Interviewer: The target is a response regulatory domain-containing protein from Bacteroidota, possibly just one domain of it, and the binder is a nanobody.

Target sequence: MPSVLIIEDELPNIQRLEKMLHVLGLDIKVTASLQTVEASIKWLKTHEQPDIIFMDIRLTDGLSFEIFSRVTITAPVIFITAYDEYALRAFEVNGVDYLLKPLEADKLEKSIRKAMSLGLQGSDAGILQLFKSMQTKQPIYRSRFLVAYRDKYILVMADEIAYFTSENKATFLITSTSQRFMIDQTLEVLEKEMDPETFFRISRQFIVSIKSIHKIHQSFNGQLKIELLPALDDSVLMSRDKSNQLKKWLDQSAM

Starting nanobody: QVQLQESGGGLVQPGGSLRLSCSASGSIRIILYMGWYRQALGKQRELVANIDNDGDTDYIDSVKGRFTISRDNAKNMVYLQMNSLKPEDTAVYFCNAKAQTEEEPGVLLHYWGQGTQVTVSS

Where is the site?

Designer: It spans a target helix carrying Leu11, Ile14, Gln15, Glu18, Lys19 and His22, a strand and its flanking loops from Val30 to Thr36, and nearby Trp43. Numbering is sequential along each chain, with no antibody scheme. Every structure and binding verdict here comes from computation, not measurement.

Interviewer: Each round edits the incumbent, the best nanobody so far. We begin with Ile30 to Leu in CDR1 and Leu109 to Asp in CDR3. Ile30 grazes target Leu11, while Leu109 rests against target Ala32 and Trp43. Does the pair sacrifice binding strength?

Designer: Yes, predicted strength falls. Leu30 sits closer to Leu11, but Asp109 only skims target Thr31 and Ala32, and binder Val107 also loses Trp43. A charge probably suits that nonpolar patch poorly, though neither replacement is isolated.

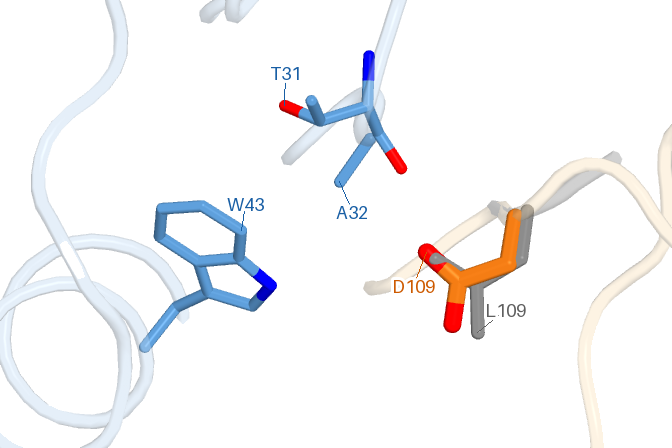
Leu109 to Asp beside target Thr31, Ala32 and Trp43, with the old side chain gray, the new one orange and target residues blue. Each close-up shows one of several predicted models, with close polar atoms joined by dashes; a bond that most other predictions lack is treated as absent in the text.

Interviewer: Binder Leu32, in CDR1, lies against target Leu11, Ile14 and Gln15. Would Leu32 to Ser bind better or worse than the incumbent?

Designer: Worse, by prediction. Serine keeps only a faint contact with Leu11 and seems too small and polar to cover this part of the helix.

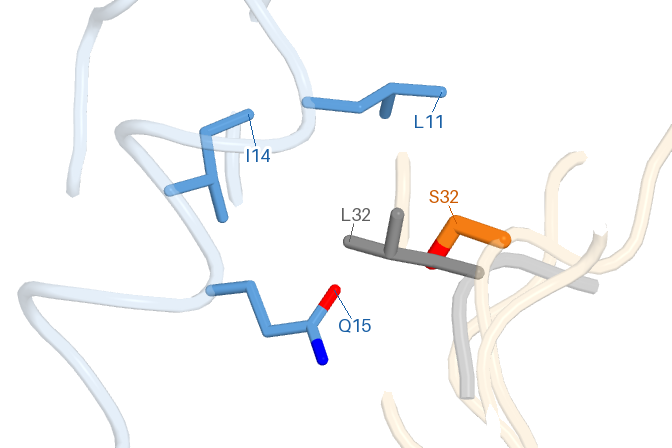
Leu32 to Ser with target Leu11, Ile14 and Gln15.

Interviewer: Take the same leucine and its helix contacts. Which way does Leu32 to Asp shift affinity?

Designer: Downward; predicted affinity drops. Aspartate hydrogen-bonds to target Gln15 but gives up Leu11 and Ile14, and binder Asp52 loses its own hold on Gln15. Swapping one polar partner for another apparently cannot repay the lost hydrophobic contact.

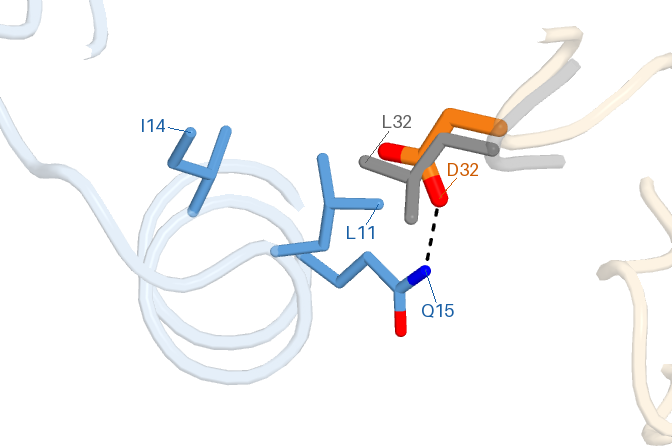
Leu32 to Asp with target Leu11, Ile14 and Gln15.

Interviewer: Binder Leu108, in CDR3, touches target Leu11 and Gln35, and its backbone hydrogen-bonds to that of target Ser33. True or false: with Leu108 to Phe, the nanobody binds less well.

Designer: True, it is predicted to bind far less well. Phenylalanine keeps those interactions and also leans on Ser33, so the contacts don't explain the drop.

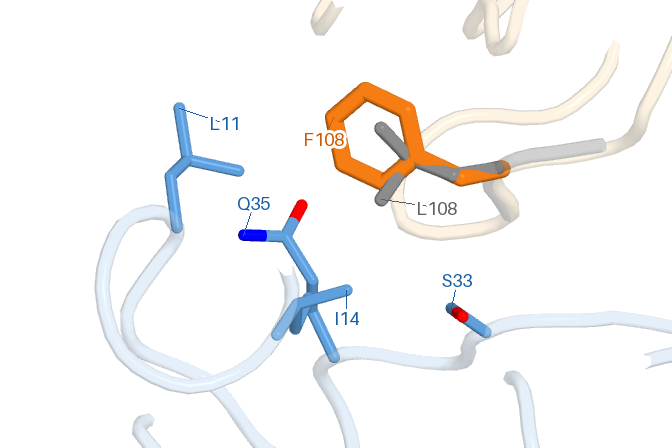
Leu108 to Phe with target Leu11, Ile14, Ser33 and Gln35.

Interviewer: Good or bad for binding: Leu108 to Met, at that spot between target Leu11 and the strand?

Designer: Bad, in the model. Methionine retains leucine's partners and adds side-chain contact with Ser33, while binder Asp52 eases away from target Gln15. That small change offers no clear explanation.

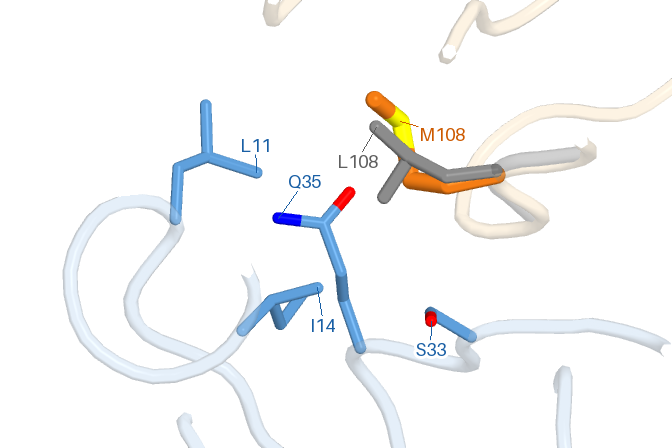
Leu108 to Met with target Leu11, Ile14, Ser33 and Gln35.

Interviewer: Next come Asp58 to Tyr in CDR2 and Lys98 to Tyr in CDR3. Asp58 touches target Lys19; Lys98 forms a salt bridge with target Glu18 and a hydrogen bond with Ser33. How would you describe the impact?

Designer: Positive, the prediction says, and both carry forward in a new incumbent. Tyr58 settles against target His22. Tyr98 lies on Ser33, hydrogen-bonding to its side chain and backbone. Binder Asp56 gains a salt bridge with Lys19, and binder His110 trades Glu18 for the backbone of target Val30. Binder Val107 and Leu108 lose Trp43 and Gln35, respectively. Broad rings and new bonds plausibly outweigh the losses, but neither tyrosine can take sole credit.

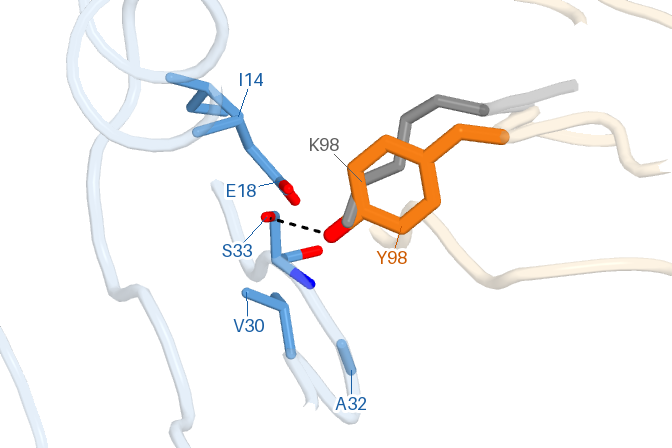
Lys98 to Tyr with target Ile14, Glu18, Val30, Ala32 and Ser33.

Interviewer: Binder Leu32 now touches target Leu11 and Gln15, and binder Val107 touches target Leu34. Does combining Leu32 to Gly with Val107 to Ala sacrifice strength?

Designer: Yes, the predicted loss is large, and no reliable bound arrangement emerges. Trimming hydrophobic side chains from both loops may leave too little to seat them.

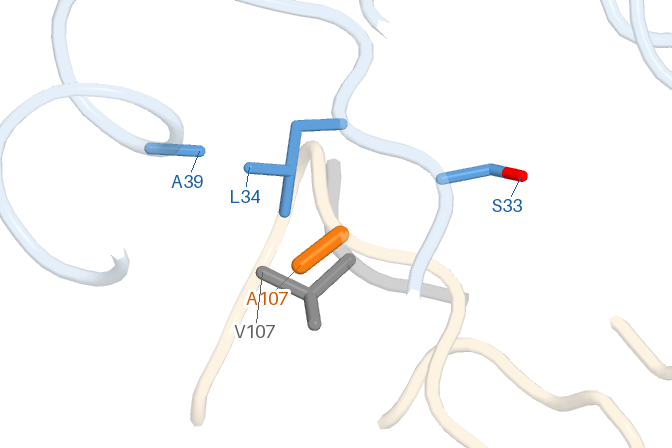
Val107 to Ala with target Ser33, Leu34 and Ala39.

Interviewer: Try Leu32 to Thr with Tyr98 to Trp. The leucine meets the target helix, and the tyrosine bonds to target Ser33. Better or worse?

Designer: Far worse, as modelled, with the nanobody's placement uncertain. Threonine offers less nonpolar surface, and tryptophan is bulkier and lacks tyrosine's hydroxyl. Either could be responsible.

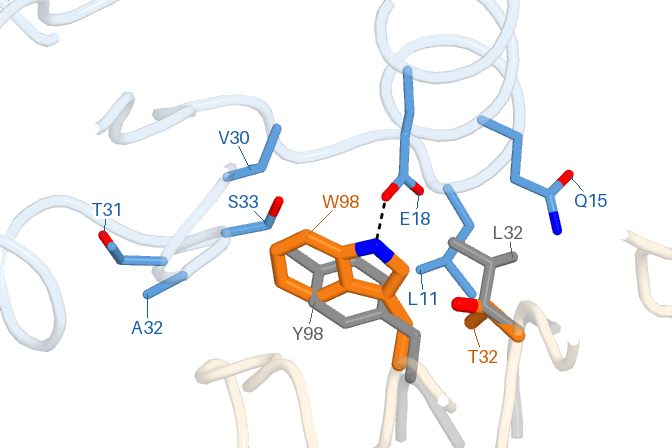
Tyr98 to Trp and Leu32 to Thr with target Leu11, Gln15, Glu18 and Val30 through Ser33.

Interviewer: Binder Leu108 now contacts target Leu11 and Ser33, still pairing backbones with the latter. Predict the direction for Leu108 to Gly.

Designer: Sharply downward for expected affinity, with no trustworthy docking. Glycine removes the side chain joining helix to strand, and its flexibility may loosen the backbone pairing.

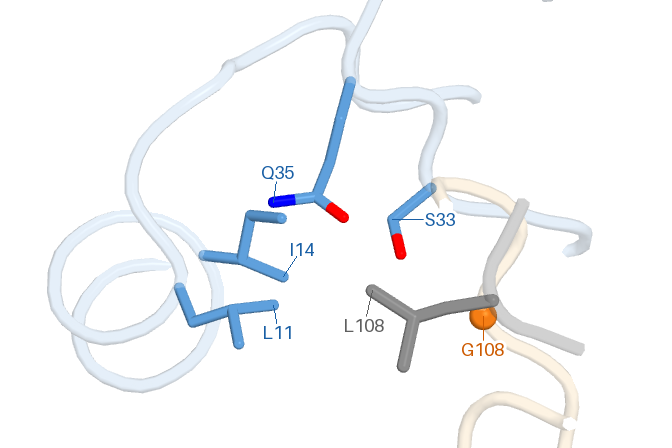
Leu108 to Gly with target Leu11, Ile14, Ser33 and Gln35.

Interviewer: Binder Ile30 brushes target Leu11, which Leu108 also touches. True or false: Ile30 to Thr together with Leu108 to Phe weakens binding.

Designer: True, and by a wide predicted margin. Both new residues keep roughly the old contacts. Binder Asn53 gains a hydrogen bond to target Gln15, while binder Tyr33 loses its bond to Glu18. That loss may matter, but the pair leaves the cause unresolved.

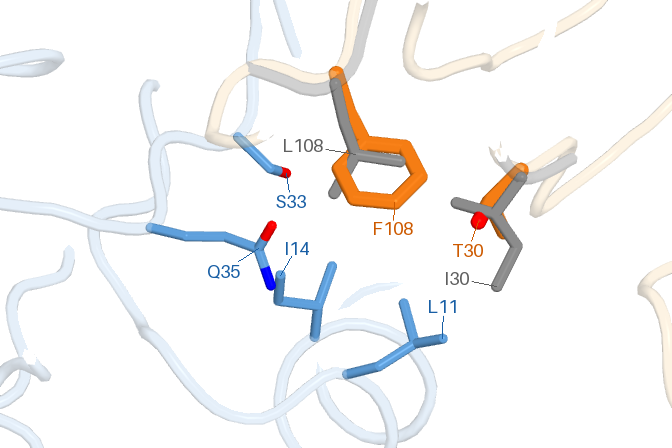
Leu108 to Phe and Ile30 to Thr with target Leu11, Ile14, Ser33 and Gln35.

Interviewer: Good or bad: Leu32 to Glu with Gly106 to Thr? Leu32 lies on target Leu11 and Gln15, and Gly106 pairs backbones with target Gln35.

Designer: Very bad, computationally; the complex has no dependable geometry. Glutamate brings charge near Leu11, and threonine may restrict a loop shape that glycine allows. Their effects can't be separated.

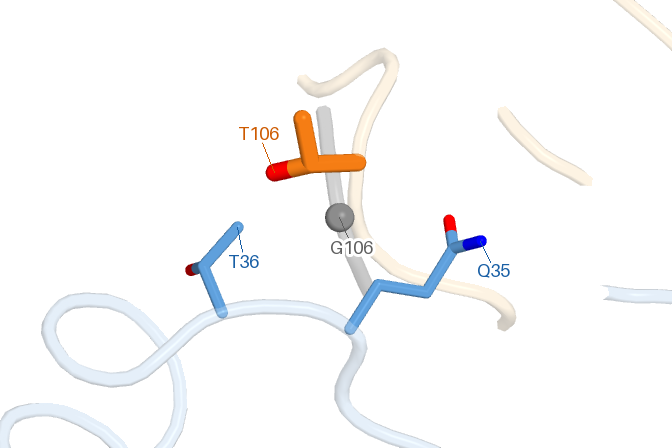
Gly106 to Thr, laid onto the incumbent's pose, with target Gln35 and Thr36.

Interviewer: What is the impact of Asn50 to Ser with Val107 to Tyr? Asn50, in CDR2, just reaches target His22, and Val107 rests on target Leu34.

Designer: Strongly negative, most likely, as the prediction settles on no convincing complex. Tyrosine might crowd the strand, though the shorter serine could contribute too.

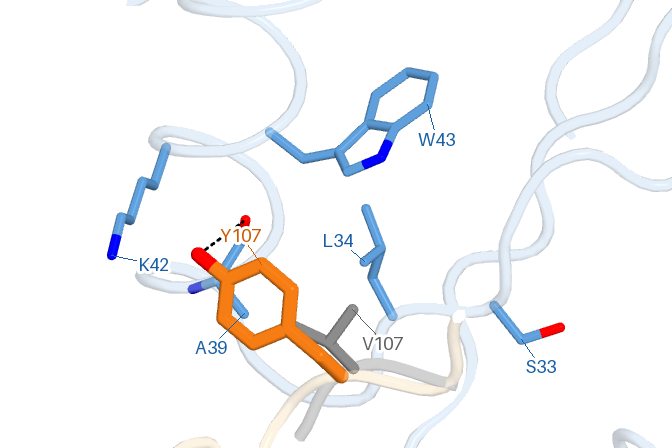
Val107 to Tyr with target Ser33, Leu34, Ala39, Lys42 and Trp43.

Interviewer: Now Leu108 to Phe alone, on this incumbent, where the leucine touches target Leu11 and Ser33. Is strength sacrificed?

Designer: No, predicted strength is about the same, and the incumbent stays. The ring keeps the backbone bond and additionally reaches target Ile14 and Gln35, while binder Asp56 loses its salt bridge with Lys19. This replacement cost the starting design heavily, so tolerance seems to depend on the surrounding sequence. It also suggests that the earlier pair suffered from Thr30 or from the combination.

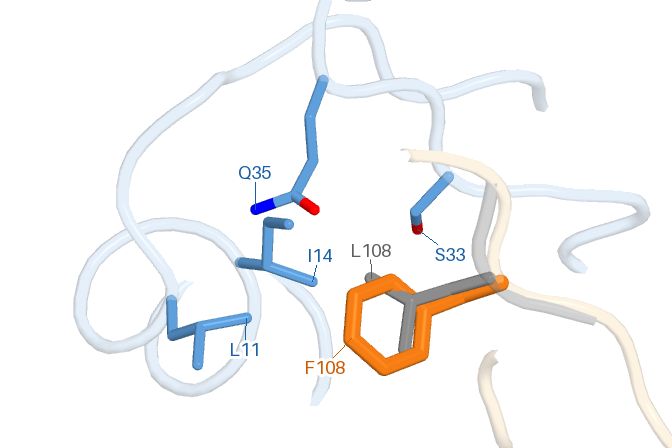
Leu108 to Phe with target Leu11, Ile14, Ser33 and Gln35.

Interviewer: Binder Asp52, in CDR2, has a hydrogen bond to target Gln15 and a salt bridge with Lys19. Would Asp52 to Phe bind better or worse?

Designer: Better, by prediction, and it becomes the incumbent. The ring lies across target Gln15, Glu18 and Lys19, whose side chains have nonpolar stems despite their polar tips. Binder Asp54 takes over the bonds to Gln15 and Lys19. Binder Asn50 now hydrogen-bonds to target His22, although framework Leu47 loses contact there. The likely gain is added packing with the polar bonding preserved.

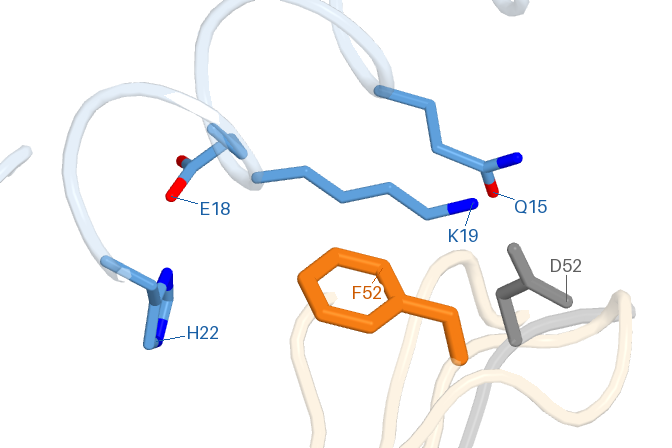
Asp52 to Phe with target Gln15, Glu18, Lys19 and His22.

Interviewer: Binder Tyr33 lies against target Glu18 and hydrogen-bonds to it, while Tyr58 rests on target His22. Which direction for Tyr33 to Arg with Tyr58 to Arg?

Designer: Downward, for computed affinity. Arg33 makes a salt bridge with Glu18, but Arg58 only skims target Lys19, His22 and Val23. Binder Tyr98 gains contact with Glu18 as Phe52 loses it. The charge pair seemingly cannot compensate for removing both rings, and Arg58 may be repelled by Lys19.

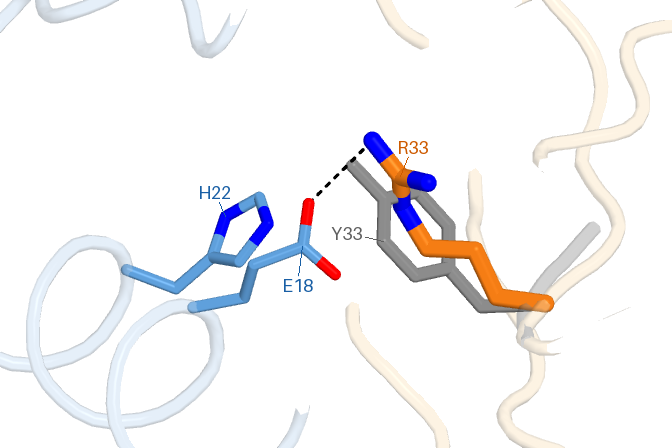
Tyr33 to Arg with target Glu18 and His22.

Interviewer: Binder Leu32 now lies mainly against target Gln15. True or false: Leu32 to Phe binds less well than the incumbent.

Designer: True, far less well in the prediction. Phenylalanine reaches target Leu11, Ile14 and Gln15, and binder Leu108 gains Ile14. However, binder Ile30 loses Leu11, and Tyr33 lets go of Glu18 entirely. The larger ring probably displaces its CDR1 neighbors.

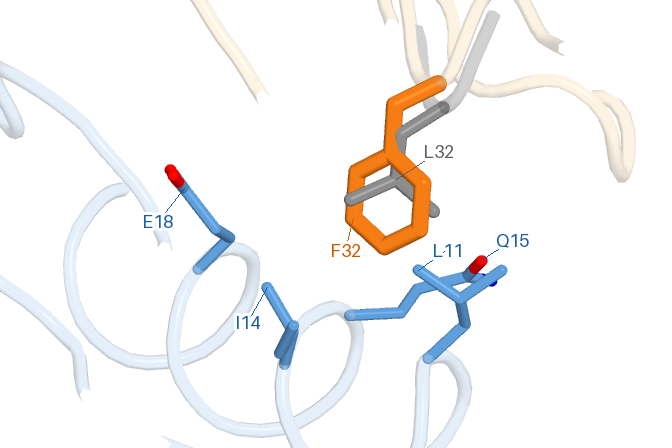
Leu32 to Phe with target Leu11, Ile14, Gln15 and Glu18.

Interviewer: Which design is best overall?

Designer: The one carrying Asp52 to Phe, Asp58 to Tyr and Lys98 to Tyr. It is predicted to bind far better than the start, with a confidently modelled interface.

Its sequence: QVQLQESGGGLVQPGGSLRLSCSASGSIRIILYMGWYRQALGKQRELVANIFNDGDTYYIDSVKGRFTISRDNAKNMVYLQMNSLKPEDTAVYFCNAYAQTEEEPGVLLHYWGQGTQVTVSS

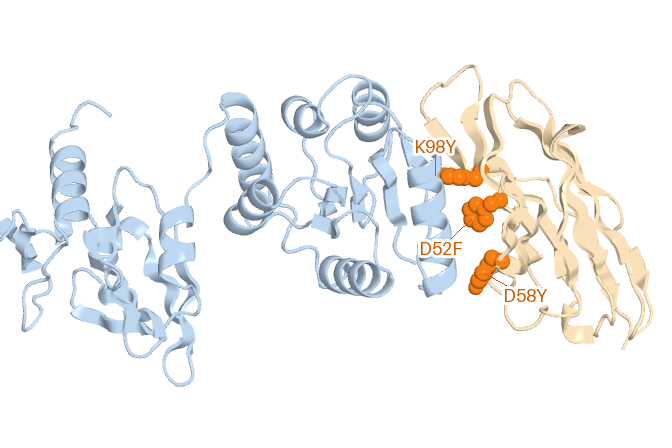
The whole final complex, with the target pale blue, the binder pale orange and side chains that differ from the start as orange spheres.

Interviewer: What does this target want from a binder?

Designer: Along the target helix, the predictions favor aromatic cover: binder Phe52 across Gln15, Glu18 and Lys19, Tyr33 at Glu18, and Tyr58 at His22. Binder Asp54 and Asp56 supply charge partners for Lys19. Binder position 32 favors leucine, since smaller, charged and larger alternatives all fare worse.

Along the target strand, they favor binder Tyr98 bonding to Ser33, backbone pairing through Gly106 and Leu108, and medium hydrophobic side chains at 107 to 109. The evidence for 33, 58, 98, 106, 107 and 109 comes from paired replacements, so it is less certain.

They argue against stripping away the side chain at 108, putting charge on nonpolar patches, trading rings for salt bridges, and adding bulk that costs neighboring residues their contacts.